Edits to an antibody Fv against a Paraburkholderia death domain-containing protein

The target was a death domain-containing protein from Paraburkholderia.

Target sequence: MVPYLSERENSIEHVNATCLRLFDRWCETRSVVPLTYLLRAWPMMNGDPETLRRLATALREIRRQHLHDSNDTAFQEICELSDCVEDLLALSSLPTWLTSGW

Starting Fv, numbered sequentially along each chain: VH: EVQLVESGGGLVQPGRSLRLSCTASGFTFSDYMISWVRQAPGKGLEWVAEIGKTSLGGHTEYAESVKGRFTISRDDSKSIVYLQMNSLRTEDTALYYCTRERYTISEYIDRTFFYMDVWGKGTTVTVSS VL: DIQMTQSPSSVSASVGDRVTITCRASQSVGLGLNWYQQKPGKAPKLLIYAASTLQSGVPSRFSGSGSGTDFTLTISSLQPEDFASYFCQQIQGARITFGGGTKVEME

Here is the predicted structure of the unmutated complex.
């Protein structure tokens, strides 16, 4: 993995960076509802599946509250972020021998 | 020392335009949202407009009473916020304050709280025929 | 926009008096309610944010209470420097609104 991070580590870094951007944006617009959901699960203390599940749940609630504006850049970022977290969870449920070489 | 200094106020006739400036010092200007708040003589405070960080797209919001007539903008290289006031009316007569917005996070209730912590001394706008 | 109704519009009081000022929002603002003090010829100064949290350096004789739509600022024992105007502010939504103000005057 030299000179770059693993695919999992890169995905976790992307998740954290996107959450930070959403947090900053929502603070500027004083969007207290999505901020409340996000703060229940973020910042992530680690990349463990339980931590990721909490974030996935928070993102699904945020999406549900914002269903009707597909042109909103924040909504698109929420959807992409939610997909990324769900993909991380799906990979975490696979046996190690299936996701890496023998 | 954190400071906001307003300028550009004056006496103008109805229908004319005026541009206010707010010069910031003592803090990293580009990291903060800035608002304009006005106070008519002997009256209360009225929020006018706000502008967000350029790095997040420079979001703007306006009070209904000024929307379409006033434009807020910022120049981060000069640490200045502007308020362009067009089609001025006598009811726009006020002392105009520039103020810095901030927030804090409460860990106990997972909430973010917002407030205005730094205010300038204001610049006076008088709209009179 | 969320309307903020502040009462009374003025109060005459003496040093040592307990002063209570109320603020009502037209819809719930949760705890997103601030209080500002303004002395004549000066800019407003933040006293209380999040309904009840005192800003650093604010004397403990000031207290805030309430949530949702009904809020109270209390000065437990009025001091000479407390004669001023007081404003509530909601900052929960996209547009910020202030109450009409309460002038606390020497009797």
């Amino acid at each position: 993995m030299v000179p770059y991070l693993s695919e999992r580590e890169n995905s976790i870094e992307h998740v954290n960076a996107t959450c930070l951007r959403l947090f900053d944006r929502w603070c500027e617009t004083r969007s207290v509802v999505p901020l409340t959901y996000l703060l229940r699960a973020w910042p992530m203390m680690n990349g463990d599946p339980e931590t990721l599940r909490r974030l996935a749940t928070a993102l699904r609630e945020i999406r549900r509250q914002h269903l009707h504006d597909s042109n909103d850049t924040a909504f698109q970022e929420i959807c992409e972020l939610s997909d990324c977290v769900e993909d991380l969870l799906a990979l975490s449920s696979l046996p190690t021998w299936l996701t890496s070489g023998w | 020392e954190v400071q906001l200094v307003e300028s550009g106020g004056g006496l103008v006739q109805p229908g004319r335009s005026l541009r206010l400036s707010c010069t910031a010092s003592g803090f990293t200007f580009s990291d903060y949202m800035i608002s304009w708040v006005r106070q008519a003589p002997g009256k209360g405070l009225e929020w006018v407009a706000e502008i967000g960080k350029t790095s997040l797209g420079g979001h703007t919001e306006y009070a209904e009473s000024v929307k379409g007539r006033f434009t807020i903008s910022r120049d981060d290289s000069k640490s200045i916020v502007y308020l362009q006031m067009n089609s001025l009316r006598t009811e726009d007569t006020a002392l105009y304050y520039c103020t810095r917005e901030r927030y804090t996070i409460s860990e106990y209730i997972d909430r973010t709280f917002f407030y205005m912590d730094v205010w300038g001394k204001g610049t006076t706008v008088t709209v009179s025929s | 926009d969320i309307q903020m109704t502040q009462s009374p519009s003025s109060v005459s009081a003496s040093v040592g008096d307990r002063v209570t000022i109320t603020c009502r929002a037209s819809q719930s603002v949760g705890l997103g309610l601030n209080w500002y003090q303004q002395k004549p010829g000066k800019a407003p100064k933040l006293l209380i944010y999040a309904a009840s949290t005192l800003q650093s350096g604010v004397p403990s004789r000031f207290s805030g209470s309430g949530s949702g739509t009904d809020f109270t600022l209390t000065i437990s024992s009025l001091q000479p420097e407390d004669f001023a105007s007081y404003f509530c502010q909601q900052i929960q939504g996209a547009r910020i609104t202030f109450g009409g103000g309460t002038k606390v005057e020497m009797e």

All structures and effects were computed predictions, and none was measured in the laboratory.

The first step, VH Asp110→Tyr in CDR-H3, was computed to be unfavorable relative to the starting design, which served as the reference until a variant improved on it. The aspartate had rested against target Leu39, whereas the tyrosine variant could not be placed reliably on the target. An aromatic ring can suit a leucine neighbor, but this one may have been too bulky for the loop. Asp110 was retained.

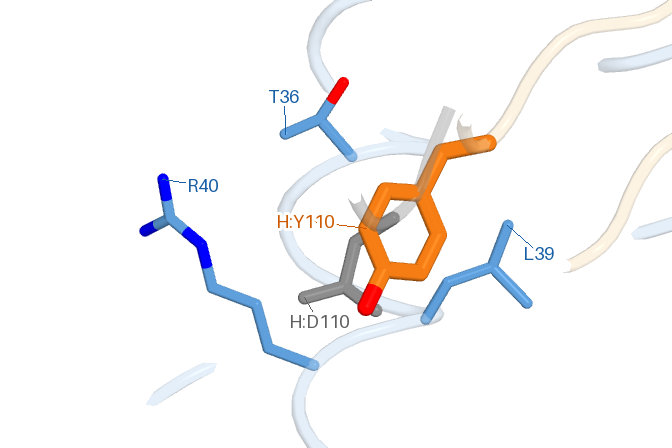
VH Asp110→Tyr is shown with the old side chain in gray, the new one in orange, and target Thr36, Leu39 and Arg40 in blue. Dashes in these pictures mark polar contacts in a single prediction; some don't hold up in repeat predictions, and the text doesn't count them.

With VH Gly52→Asn in CDR-H2, predicted affinity fell. The glycine had only grazed target Glu28, and the variant gave no dependable binding geometry. The position may lack room for a side chain or need a backbone shape that glycine adopts easily. The edit was dropped.

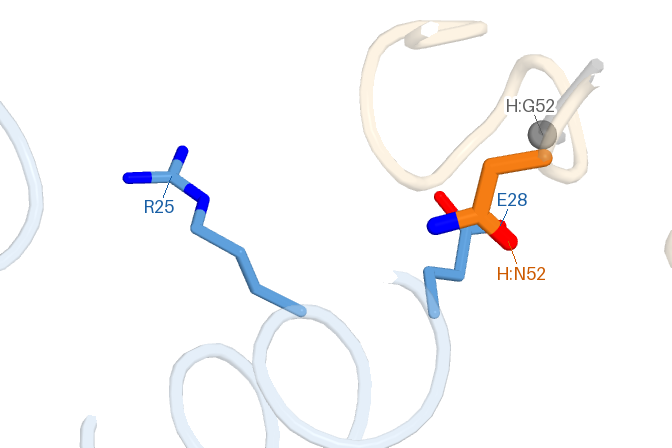
VH Gly52→Asn is shown near target Arg25 and Glu28, with the variant laid onto the earlier design's pose.

VH Ile109→Gly in CDR-H3 was expected to help. The isoleucine had made no consistent contact with the target; the glycine brushed target Leu39, while neighboring VH Asp110 lost its packing against that residue. These contacts did not explain the gain, although removing a branched side chain may have let the loop settle more comfortably. This variant became the reference.

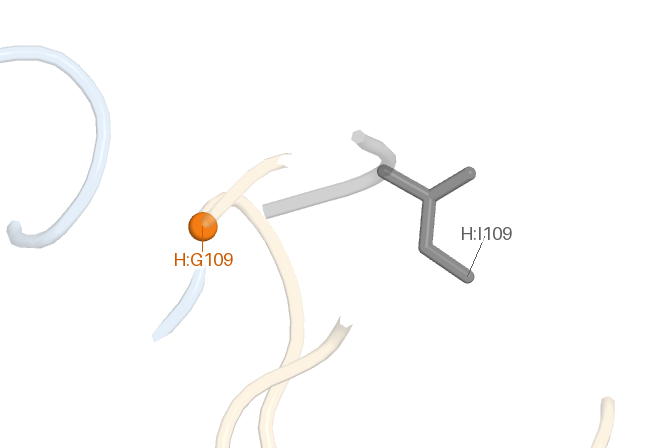
VH Ile109→Gly is shown with the old binder laid onto the new pose.

Predicted affinity decreased sharply with VH Leu56→Asp in CDR-H2. The leucine had lain against target Asp24 and Glu28, about one helical turn apart. The aspartate still touched Glu28 but brought a negative charge close to it and no longer packed against Asp24. Repulsion and reduced packing on this acidic patch probably both contributed, and leucine stayed.

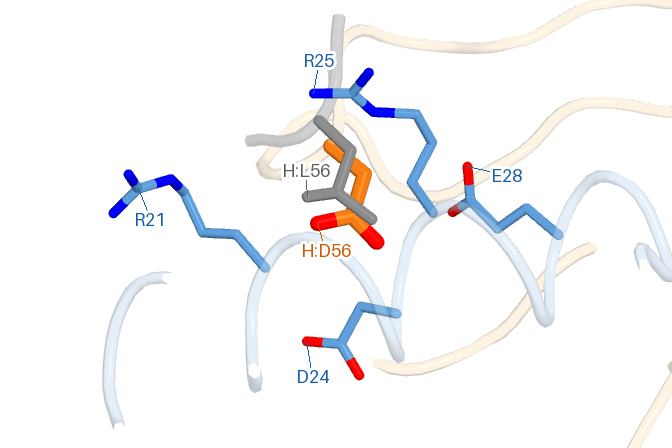
VH Leu56→Asp is shown with target Arg21, Asp24, Arg25 and Glu28.

The next step, VL Gly93→Glu in CDR-L3, left predicted affinity about the same. Both residues formed a hydrogen bond to target Arg30 through their backbone, an interaction that needs no particular side chain. The added carboxylate formed no salt bridge with the arginine, and the reference was unchanged.

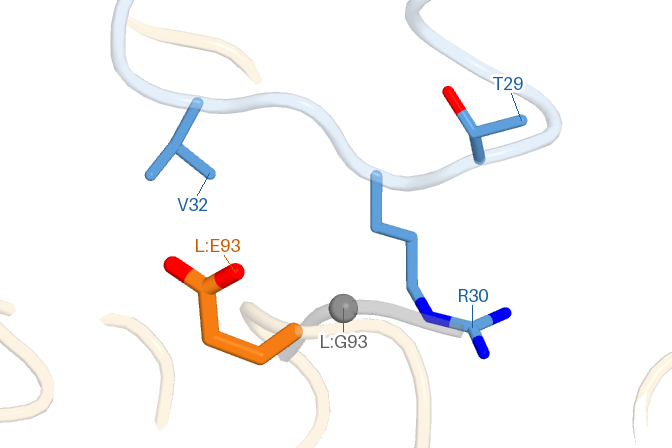
VL Gly93→Glu is shown with target Thr29, Arg30 and Val32.

VL Ile96→Phe, also in CDR-L3, was expected to hurt. Either side chain packed against target Arg30, but the surrounding contacts shifted. VH Glu101 lost its salt bridge to Arg30, and VH Tyr103 and Phe114 came away from target Phe23 and Cys27, respectively. In exchange, target Glu28 gained a salt bridge with VH Lys53 and contact with VH Tyr103, and VH Thr112 hydrogen-bonded to the backbone of target Cys27. The larger ring seemed to disturb the fit around Arg30 by more than these gains repaid, and the edit was set aside.

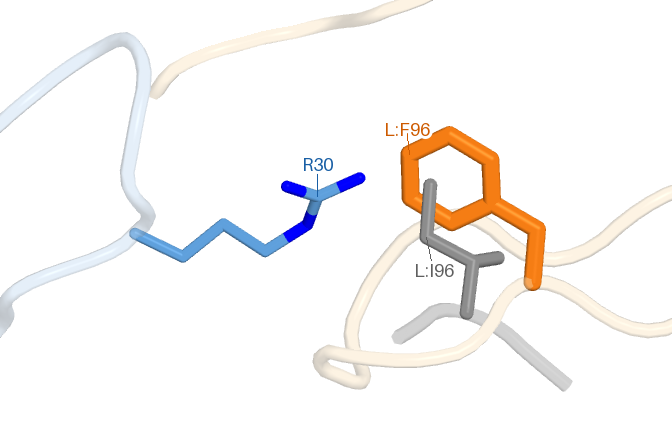
VL Ile96→Phe is shown beside target Arg30.

VL Gly93→Ala was computed to be roughly neutral. The backbone hydrogen bond to target Arg30 persisted; elsewhere, VH Thr112 met target Cys27 and VL Ile91 lost contact with Arg30. As with glutamate, the position appeared to tolerate a side chain without benefiting from it. The reference kept glycine.

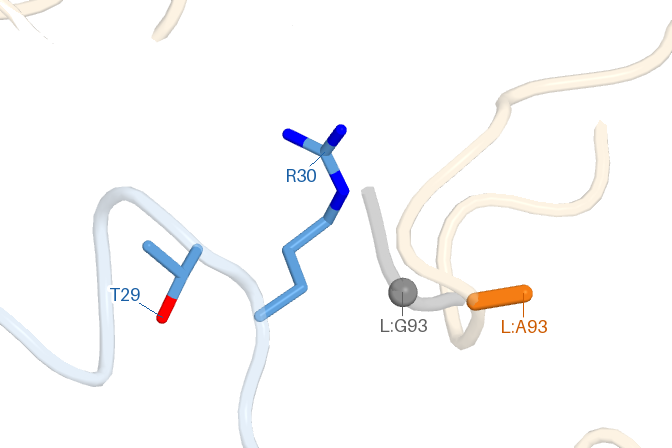
VL Gly93→Ala is shown with target Thr29 and Arg30.

VH Leu56→Thr was computed to be strongly unfavorable. Whereas leucine had covered target Asp24 and Glu28, the threonine variant yielded no trustworthy arrangement of the complex. Because threonine is uncharged, repulsion could not account for both results at this position. Leucine's reach and nonpolar surface probably mattered, and it was again retained.

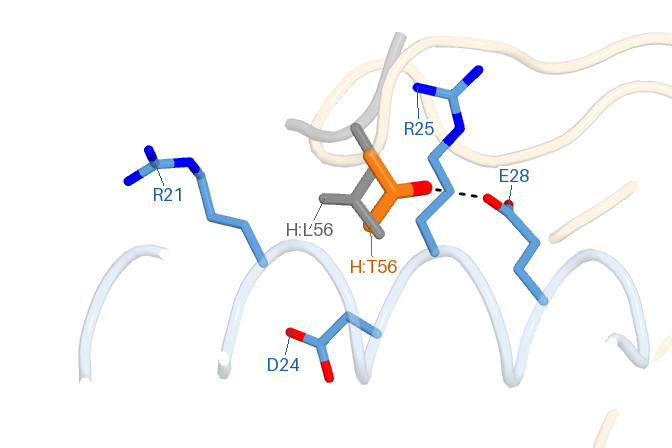
VH Leu56→Thr is shown with target Arg21, Asp24, Arg25 and Glu28.

Predicted affinity hardly moved with VL Ala94→Trp in CDR-L3. The backbone at this position still bonded to target Arg30, and VL Gly93 gained a hydrogen bond between its own backbone and that of the arginine. The large indole found no packing partner on the target, which may explain why it added nothing. It was not carried forward.

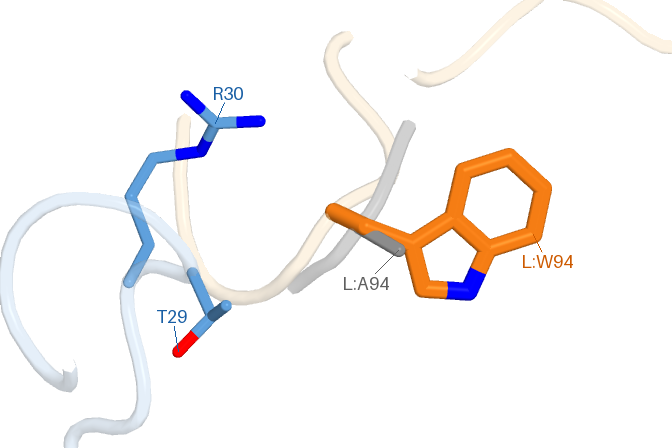
VL Ala94→Trp is shown with target Thr29 and Arg30.

VH Arg111→Val in CDR-H3 was expected to make little difference. Both residues only skimmed target Leu39. VH Tyr103 and Thr112 picked up contacts with target Asp24 and Cys27, respectively, while VL Ile91 parted from target Arg30. Neither charge nor length seemed important at this peripheral site, and the arginine remained.

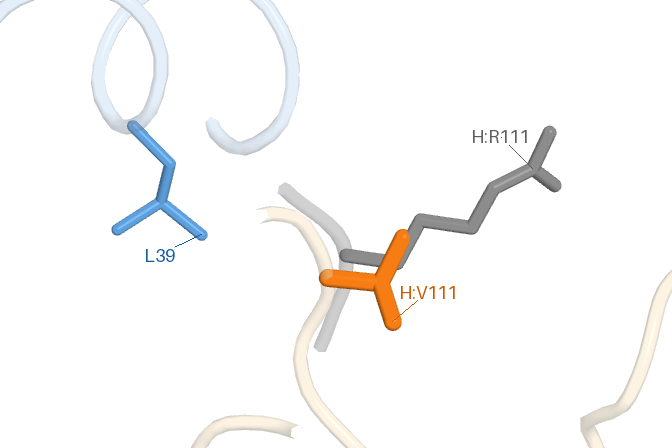
VH Arg111→Val is shown beside target Leu39.

With VH Met33→Lys in CDR-H1, predicted affinity rose. Lysine preserved methionine's packing against target Glu28 and added a hydrogen bond to that residue's backbone. VH Glu101 also gained packing against target Arg30, and VL Gly93 formed a backbone-to-backbone hydrogen bond with it. A long side chain ending in a hydrogen-bond donor apparently suited the site well enough to outweigh placing a positive charge near Arg30. The edit joined VH Gly109 in the reference.

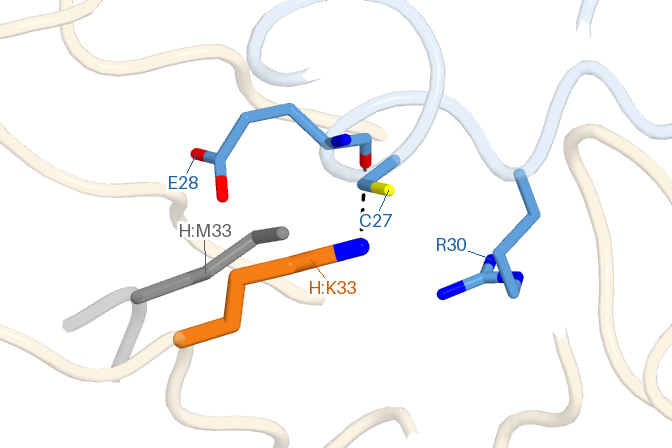
VH Met33→Lys is shown with target Cys27, Glu28 and Arg30.

VH Glu101→Trp in CDR-H3 was computed to be unfavorable. Glutamate had both packed against target Arg30 and formed a salt bridge with it; tryptophan kept only the packing. VH Leu56 reached target Arg25, and VH Thr112 and Phe114 reached target Leu35, but packing was lost between VH Lys33 and target Glu28, VH His59 and target Thr29, and VL Gln92 and target Val32. Added bulk was probably a poor substitute for the charge pair, and glutamate was kept.

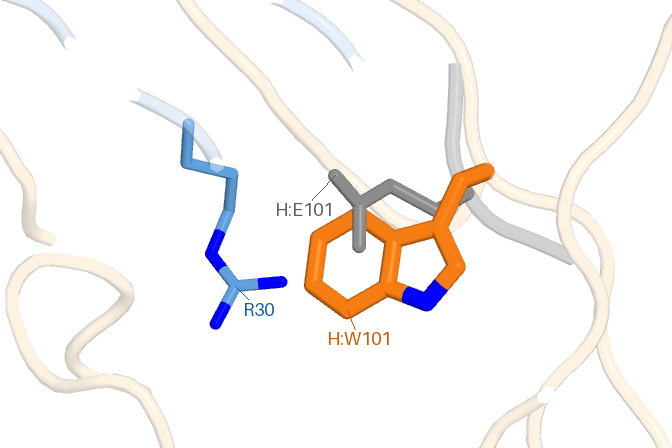
VH Glu101→Trp is shown beside target Arg30.

When VH Leu56→Asp was repeated on the reference containing VH Lys33, predicted affinity decreased. This time the aspartate maintained leucine's contacts with both target Asp24 and Glu28, but its charge lay close to both carboxylates. A loss despite preserved contacts pointed to repulsion as part of the cost. The edit was again dropped.

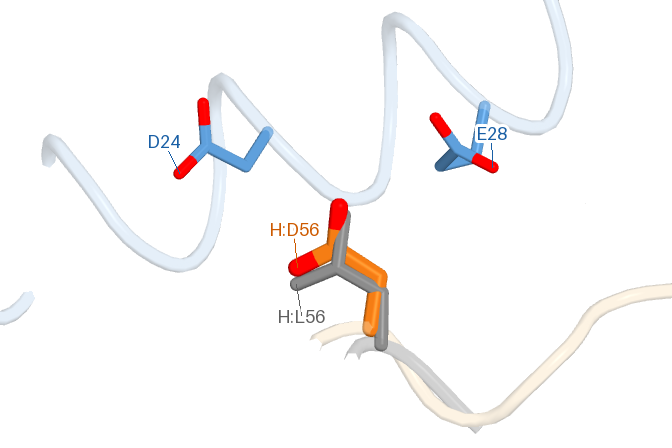
VH Leu56→Asp is shown with target Asp24 and Glu28.

VH Phe114→Ile in CDR-H3 was expected to hurt substantially. The phenyl ring had sat against target Cys27 and Arg30, and with isoleucine the placement of the Fv became uncertain. Hydrophobicity alone therefore seemed insufficient; a broad, flat ring may be needed to span those residues. The reference kept phenylalanine.

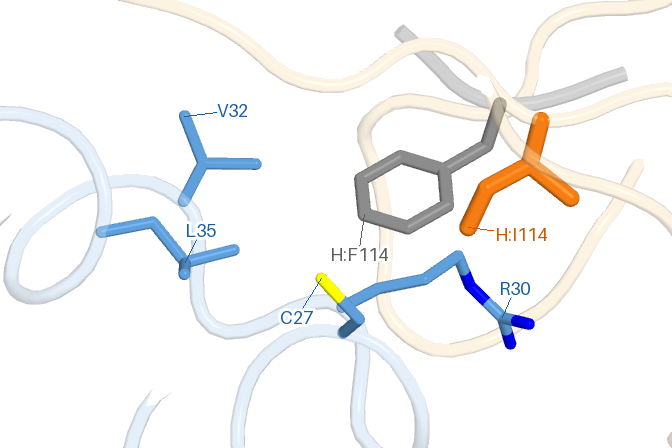
VH Phe114→Ile is shown with target Cys27, Arg30, Val32 and Leu35.

Predicted affinity held roughly steady after VL Arg95→His in CDR-L3. Each residue made only glancing contact with target Arg30, and VH His59 lost its contact with target Thr29 in the variant. Position 95 was probably too loosely engaged for its charge to matter, and the edit was not adopted.

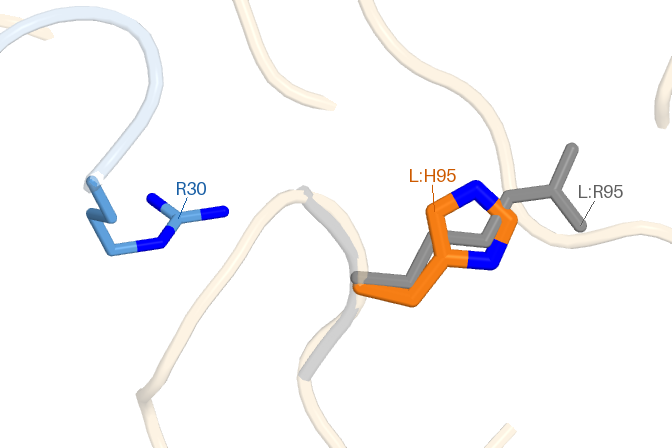
VL Arg95→His is shown beside target Arg30.

VL Gly32→Tyr in CDR-L1 was computed to be favorable. Glycine had offered no lasting contact, whereas tyrosine reached target Val32, which VL Gln92 also touched. The ring plausibly covered more of this nonpolar side chain, extending the interface without displacing other contacts. The edit entered the reference.

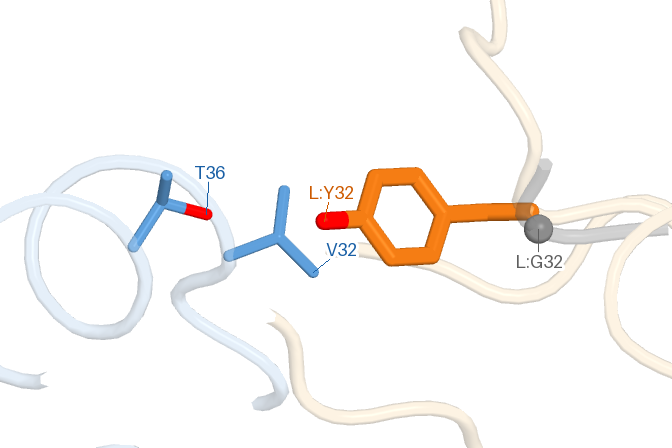
VL Gly32→Tyr is shown with target Val32 and Thr36.

VL Ile96→Val left predicted affinity essentially unchanged. Shortening the side chain by one carbon reduced its packing against target Arg30 to a light touch. Together with the phenylalanine result, this suggested that the site tolerated a little less volume more readily than a large ring. Isoleucine was retained.

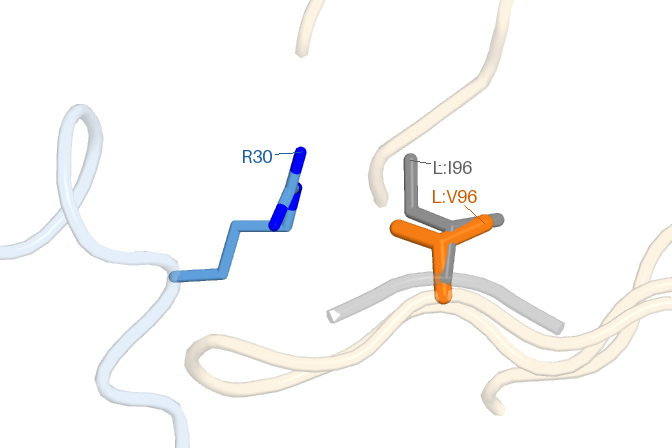
VL Ile96→Val is shown beside target Arg30.

The best design overall combined VH Ile109→Gly, VH Met33→Lys and VL Gly32→Tyr. Its predicted affinity was far higher than that of the starting Fv, and its interface was modelled with confidence.

Final sequence: VH: EVQLVESGGGLVQPGRSLRLSCTASGFTFSDYKISWVRQAPGKGLEWVAEIGKTSLGGHTEYAESVKGRFTISRDDSKSIVYLQMNSLRTEDTALYYCTRERYTISEYGDRTFFYMDVWGKGTTVTVSS VL: DIQMTQSPSSVSASVGDRVTITCRASQSVGLYLNWYQQKPGKAPKLLIYAASTLQSGVPSRFSGSGSGTDFTLTISSLQPEDFASYFCQQIQGARITFGGGTKVEME

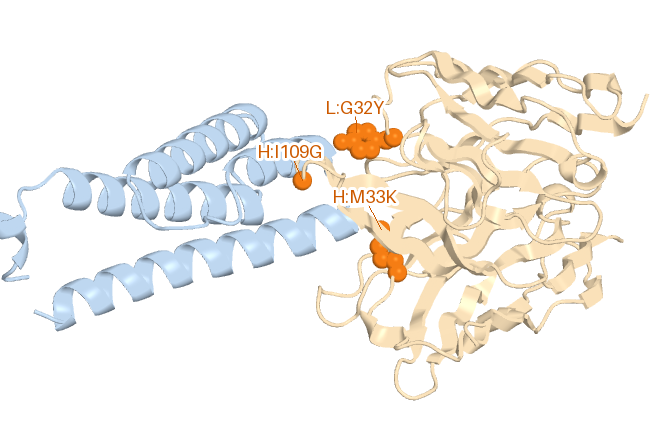
The whole final complex is shown with the target in pale blue, the Fv in pale orange and the side chains that differ from the start as orange spheres.

Taken together, the predictions favored a binder that surrounded the target's loop residue Arg30 and covered the helical surfaces beside it. Arg30 formed salt bridges with VH Glu50 and Glu101, lay against VH Phe114 and VL Ile91 and Ile96, and hydrogen-bonded to the backbone of VL Gly93. The edits supported an acidic side chain at VH 101, an aromatic ring at VH 114 and a modest aliphatic side chain at VL 96. At target Asp24 and Glu28, the preferred partners were a nonpolar leucine at VH 56 and a lysine at VH 33 able to reach the Glu28 backbone. Tyrosine at VL 32 was favored against target Val32. Further contacts came from VH Lys53 at target Glu28, VH Tyr103 and Ile105 at target Phe23, VH Thr112 at target Leu35 and VL Gln92 at target Val32, although these positions, like VH 50 and VL 91, were never varied.

The predictions also favored glycine at VH 52 and 109, possibly for loop shape, and were largely indifferent to the side chains tried at VL 93 to 95 and VH 111. They argued against an acidic or short polar residue at VH 56, loss of the ring at VH 114, and bulky aromatics at VH 101, VH 110 or VL 96.